The binder, a nanobody, covers a patch of β-strands and adjoining loops on the BH0206 protein from Bacillaceae. Isoleucines, threonines and a phenylalanine offer packing surface there, with acidic and basic side chains around them. All binding outcomes here are computational estimates drawn from predicted structures, and nothing has been measured.

Target sequence: MAQQQPTVNLNDVVKNHASPPPCDSLLKIDIIEAVKGQATAIWQPDASFVNGVGVVMGGFVSSAADVAMAYAVASILNEKQTFGSIHLHTTFHRPVFPGRVTVIANVKKQGRSVSYVEAELFQRDRLVATSVSSVIIKEIN

Starting nanobody: EVQLVESGGGLVQAGESLRLSCAASGSDLEIVYMGWYRQPPGKQREGVAAIITSSYLRYAESVKGRFAISKANAKNTVYLQMNSLRPEDTAVYYCKVITDEDPYWGQGTQVTVSS

Backbone model:
């Protein structure tokens, strides 16, 4: 699929209940709140997310973190700005299983062109993963 | 729909303590975040302390060692124990609860610390 200007404003998804990007539905993740650089998401992987050793595949864990961090970043941008990820690094502390995962993302530093954002993932009252990302902020002309 | 009832604010002298409470009520709640924010006079609202899910605690650097957040055994009630209060802790304190569906804010309670 060719790369095109995104058609979904992430702030509208949260603030105005607009339809989310298709990847949110594929991942079964809902963003509950995204304001002032903080996002809270509920991620509900089912059995289809499980890998060959019986836990949710790490790539999906990293993807859930990435989604939450995207909404956190979007919450500090105006309508003339967009962003792109430079890197995504996830540390897996505990296995993740099907069921509810709470994801909390926070923009930790907002630079002029680059922002640093972190996510923490919790399941059954345990910190199961952490993720960090740097994003580049661009003006939309 | 969730309703939040805050209590425990007031006027105290520097060095004294206060305990804030916030009771969340509503149908079958799946609370994933309970916490306190404050808005000092003339400043923006800032985070103070939070419990993520039921056991992961977070504190603003300015209150670590002085404030303690805790949750009642029956859940859905969060407390903020504020010790060694300083004039700069003067603010309207807001309870915030996030469920697996929506965020909710309390109406705020005034805490005033005089020297």

Numbering runs sequentially along each chain rather than by an antibody scheme. Replacements are always in the nanobody, and target residues are marked as such. Each variant is compared with the parent sequence, the best design up to that point.

The first variant has leucine in place of Val32, leucine in place of Tyr56 and threonine in place of Pro103, and it ranks far lower. In the parent, Val32 (CDR1) rests on target Ile42 and Thr102, Tyr56 (CDR2) lies against target Phe122 and hydrogen-bonds to target Glu120, and Pro103 (CDR3) touches target Glu33. The variant yields no reliable complex, and no single replacement can be blamed.

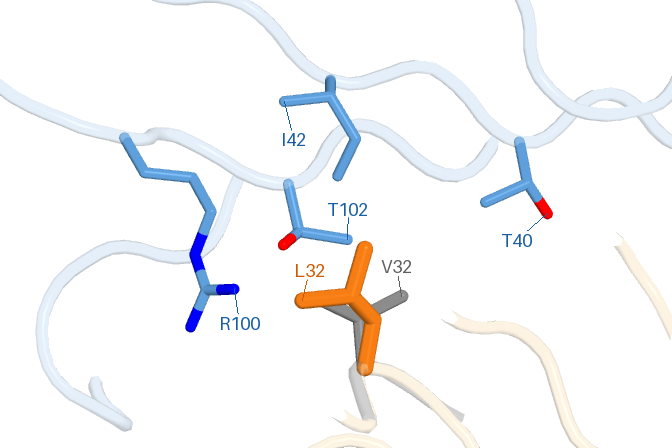
Leucine (orange) in place of Val32 (gray), overlaid on the parent's pose, with target Thr40, Ile42, Arg100 and Thr102 (blue). These views use one predicted model apiece and draw its polar contacts as dashes; only those that persist from model to model count as bonds in the text.

With isoleucine in place of Val32, lysine in place of Arg58 and isoleucine in place of Pro103, computed binding drops sharply. Arg58 in CDR2 forms a salt bridge with target Glu120, close to target Lys108. Lysine keeps the charge, but the model cannot place this variant with confidence, so the cause stays open.

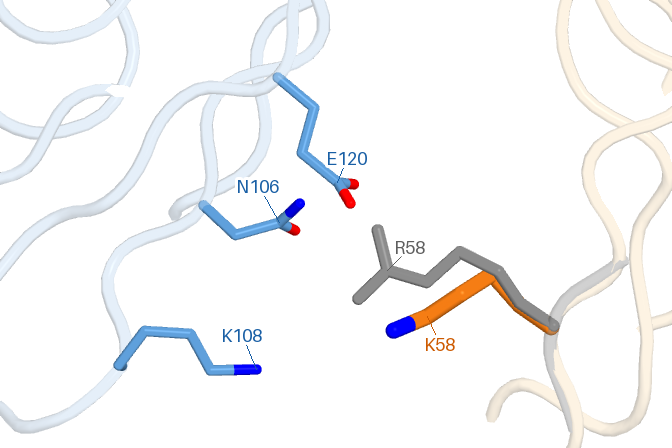
Lysine in place of Arg58, overlaid on the parent's pose, with target Asn106, Lys108 and Glu120.

Isoleucine in place of Tyr56, on its own, makes binding far less likely by the model. No dependable pose emerges. A short, branched side chain probably cannot both cover target Phe122 and reach polar partners such as target Glu120.

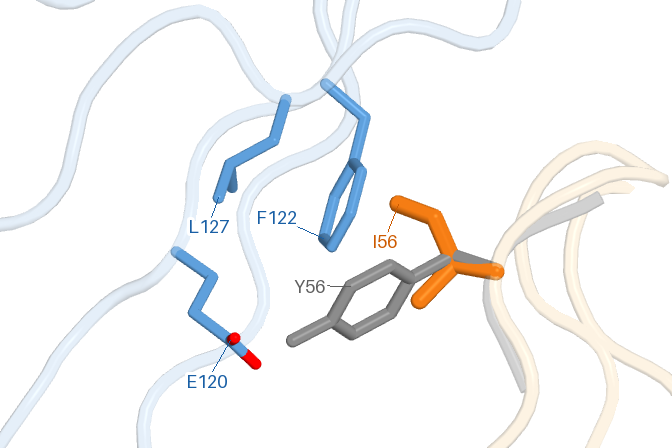
Isoleucine in place of Tyr56, overlaid on the parent's pose, with target Glu120, Phe122 and Leu127.

Lysine in place of Glu101 ranks higher and becomes the parent sequence. This CDR3 position only grazes target Ile32 before and after, so contacts do not explain the gain. The charge reversal may suit a loop that lies near target Glu33.

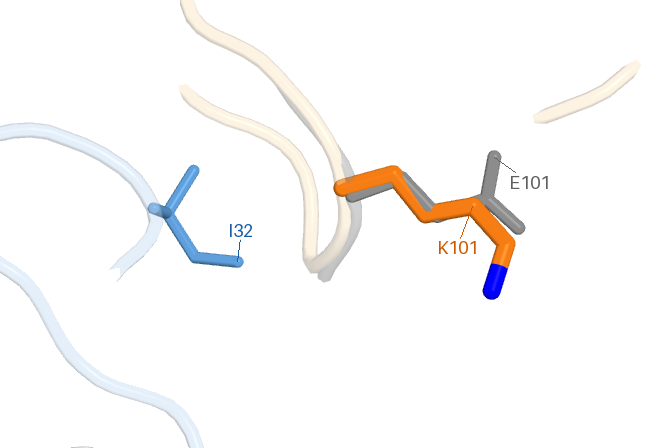
Lysine in place of Glu101, with target Ile32.

Tyrosine in place of Arg58 is expected to reduce affinity greatly. A neutral ring cannot form the salt bridge with target Glu120, which plausibly explains why no convincing complex is found.

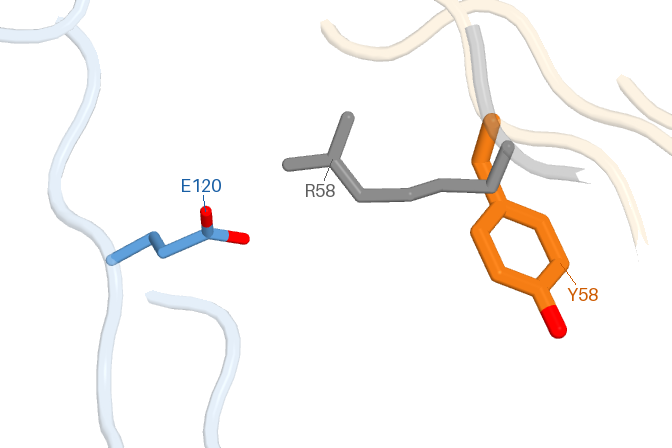
Tyrosine in place of Arg58, with target Glu120.

With aspartate in place of Thr99 in CDR3, the design ranks much lower. Thr99 merely brushes target Ile32, yet the variant has no trustworthy pose. The contacts give no reason, though the loop's shape or charge may be involved.

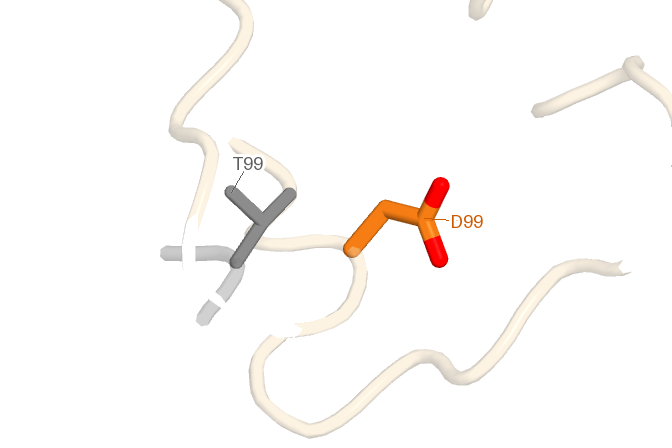
Aspartate in place of Thr99, with no target residue near enough to draw.

Asparagine in place of Thr53 in CDR2 sends computed binding down. Threonine packs against target Phe122 and hydrogen-bonds to target Asp125, and asparagine trades both for a hydrogen bond to target Thr102. Val32 gains contact with target Ile42, but Ser54 loses a hydrogen bond to target Asp125, and Tyr56 lets go of target Arg126 and the Leu127 backbone. CDR2 seems to sit less snugly.

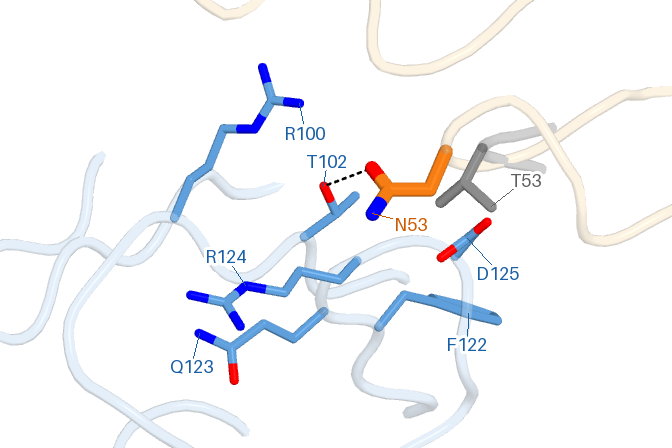
Asparagine in place of Thr53, with target Arg100, Thr102, Phe122 and Asp125.

Glutamate in place of Thr53, glycine in place of Ser54 and serine in place of Asp100 leave the ranking about level, and the parent stays. Glu53 pairs with target Arg100, hydrogen-bonds to target Thr102 and keeps the packing on target Phe122, though it sits near the like charge of target Asp125. Glycine gives up Ser54's hydrogen bond to that aspartate, while Ser100 in CDR3 touches target Ile42 as Asp100 does. Gains and losses may cancel.

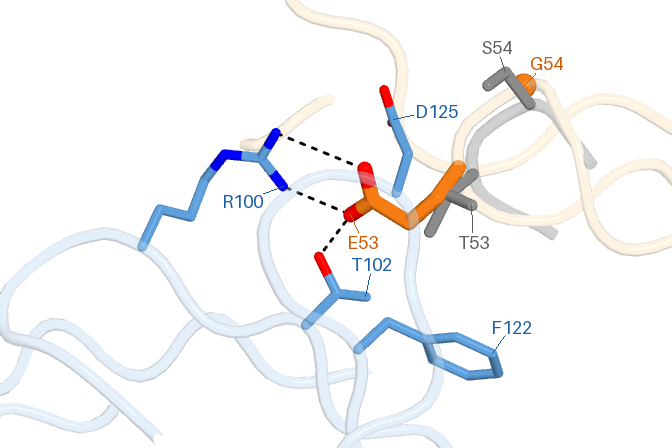
Glutamate in place of Thr53 and glycine in place of Ser54, with target Arg100, Thr102, Phe122 and Asp125.

A variant with histidine in place of Arg58, asparagine in place of Lys96 and tryptophan in place of Thr99 is far less likely to bind, by the model, and has no settled pose. It removes the cations that pair with target Glu120 (Arg58) and Glu33 (Lys96, in CDR3), and adds bulk to CDR3. Any of these could be responsible.

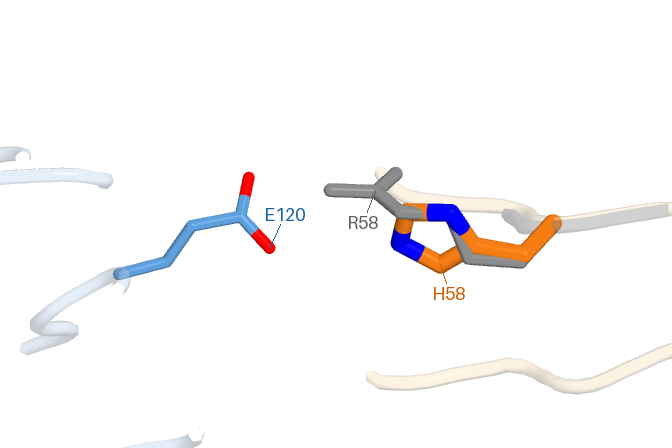
Histidine in place of Arg58, overlaid on the parent's pose, with target Glu120.

Computed binding falls steeply with phenylalanine in place of Asp100. The ring keeps the contact with target Ile42 and adds one with target Arg100, so lost contacts are not the explanation. It may be too bulky or too hydrophobic for this spot.

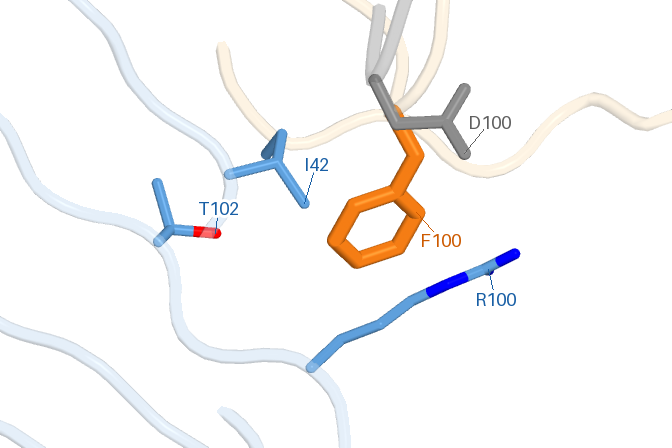
Phenylalanine in place of Asp100, with target Ile42, Arg100 and Thr102.

Glutamate in place of Thr53, now alone, is expected to enhance affinity and is carried forward. It forms a salt bridge with target Arg100 and a hydrogen bond with target Thr102 and, unlike asparagine, still packs against target Phe122. Ser55 gains a hydrogen bond to target Asp125, and Val32 settles on target Ile42. These gains apparently outweigh Glu53's closeness to that aspartate, and they suggest that Gly54, Ser100 or both hold back the earlier combination.

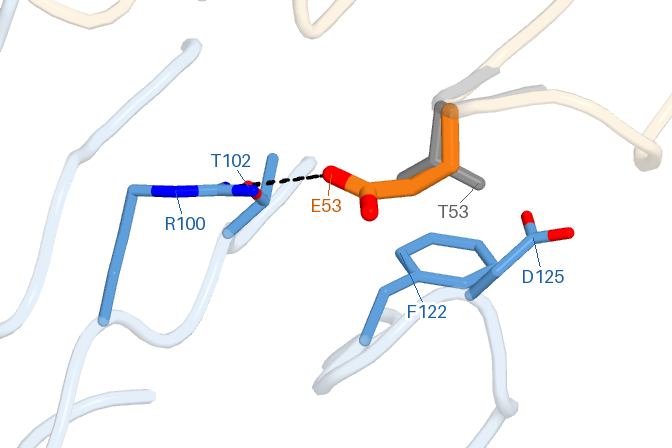
Glutamate in place of Thr53, with target Arg100, Thr102, Phe122 and Asp125.

Asparagine in place of Ser54, threonine in place of Lys101 and lysine in place of Pro103 together rank far lower. Asn54 hardly reaches target Asp125, and both it and Ser55 lose their hydrogen bonds there, although Glu53 gains one to that residue's backbone. Thr101 still skims target Ile32, and Lys103 touches target Glu33 without a salt bridge. The weakened CDR2 contact is one suspect, but the effects cannot be separated.

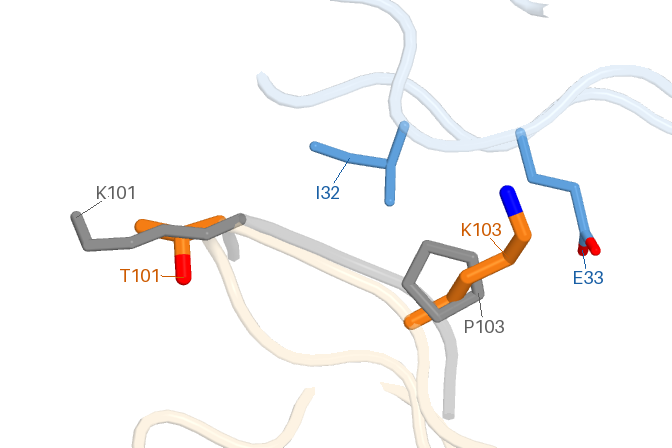
Lysine in place of Pro103 and threonine in place of Lys101, with target Ile32 and Glu33.

With isoleucine in place of Tyr33, lysine in place of Arg58 and threonine in place of Asp100, computed binding goes up, giving a new parent sequence. In CDR1, Tyr33 only brushes target Gln38, whereas Ile33 makes a hydrophobic contact with target Ile104. Lys58 preserves the salt bridge to target Glu120, and Thr100 leans on target Arg100 instead of Ile42.

Elsewhere, framework Tyr37 gains a hydrogen bond to target Gln38, Val32 shifts from target Thr102 to Arg100, and Glu53 packs against target Thr102. Glu53's salt bridge is lost, as is a backbone hydrogen bond between nanobody Arg45 and target Lys36. The credit belongs to the set as a whole.

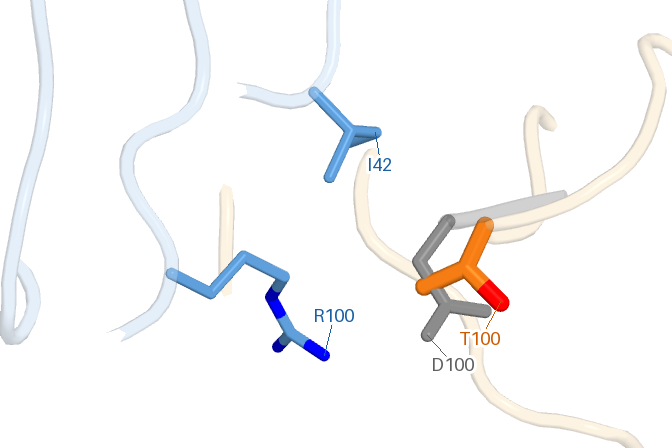
Threonine in place of Asp100, with target Ile42 and Arg100.

Asparagine in place of Ile52, arginine in place of Ser55 and glutamate in place of Tyr56 make binding much less likely by the model, which finds no credible pose. In the parent, these CDR2 residues cover target Ile104, Phe122 and Leu127 and hydrogen-bond to target Asp125. Polar and charged groups probably suit that largely hydrophobic surface poorly, though none is tested alone.

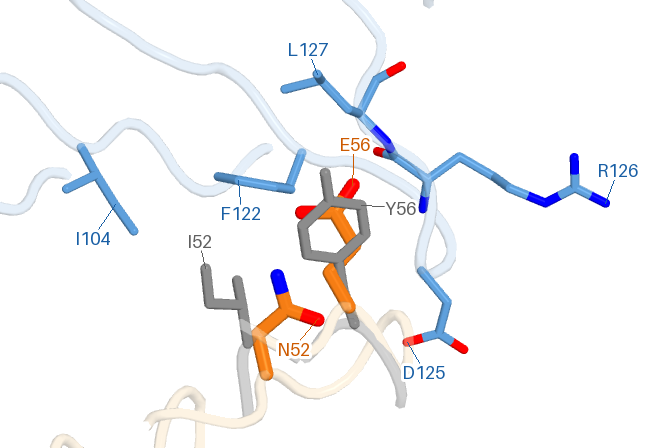
Glutamate in place of Tyr56 and asparagine in place of Ile52, overlaid on the parent's pose, with target Ile104, Phe122, Asp125 and Leu127.

Arginine in place of Tyr56 ranks lower. It keeps contact with target Phe122 and adds a salt bridge to target Glu120, but leaves target Leu127. Ser55 draws closer to target Asp125, while Glu53 regains its salt bridge but loses its hold on target Gln123, Arg124 and Asp125. The extra ion pairs seem not to repay the loss of the ring's fit.

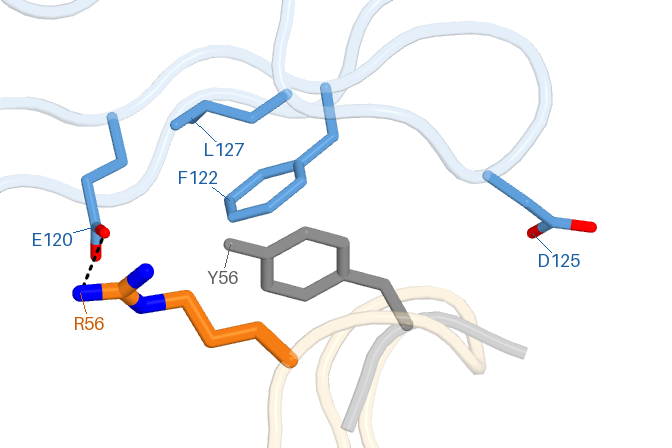
Arginine in place of Tyr56, with target Glu120, Phe122, Asp125 and Leu127.

Isoleucine in place of Val32 leaves computed binding essentially unchanged, and the parent is kept. The slightly larger side chain still rests on target Ile42 but no longer on target Arg100.

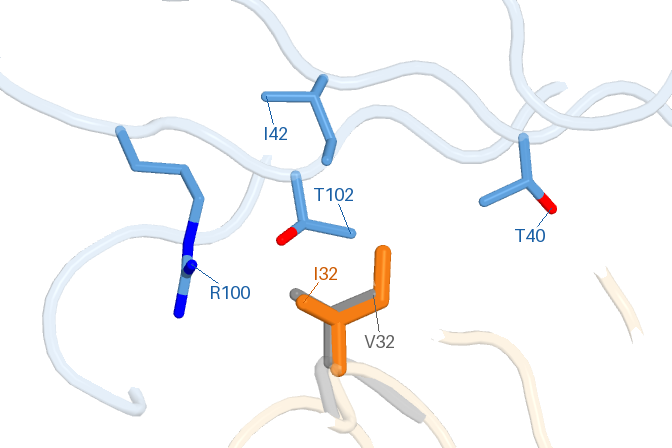
Isoleucine in place of Val32, with target Thr40, Ile42, Arg100 and Thr102.

The best design overall carries Ile33, Glu53, Lys58, Thr100 and Lys101. It ranks far above the starting nanobody and has a confidently predicted interface.

Final sequence: EVQLVESGGGLVQAGESLRLSCAASGSDLEIVIMGWYRQPPGKQREGVAAIIESSYLKYAESVKGRFAISKANAKNTVYLQMNSLRPEDTAVYYCKVITTKDPYWGQGTQVTVSS

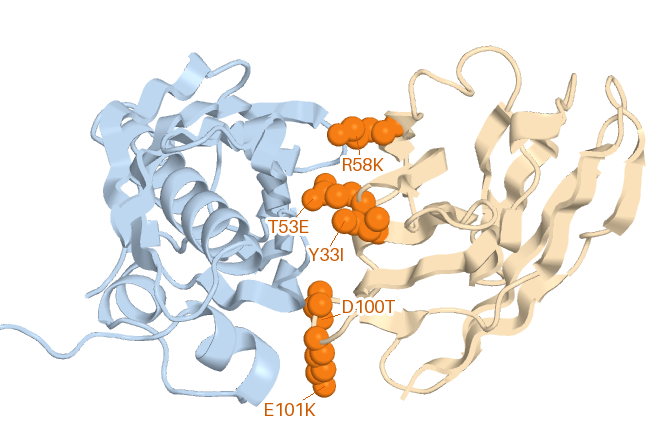
The final complex, with the target in pale blue, the nanobody in pale orange and the changed side chains as orange spheres.

Against this target, the predictions favor hydrophobic cover for target Ile104, Phe122 and Leu127, supplied by Ile33, Ile52 and the ring of Tyr56. They favor glutamate at 53, long enough to pack against target Phe122 while hydrogen-bonding to target Thr102, and serines at 54 and 55 to engage target Asp125. The best design also keeps Lys58 and Lys96 opposite target Glu120 and Glu33, Glu30 opposite target Arg100, and Ile98 on target Ile32 and Thr40. Valine or isoleucine serves at 32, a small polar residue fits at 100, and lysine is preferred to glutamate at 101.

The same predictions argue against replacing Tyr56, removing the positive charge at 58, or placing asparagine at 53, aspartate at 99 or a bulky ring at 100.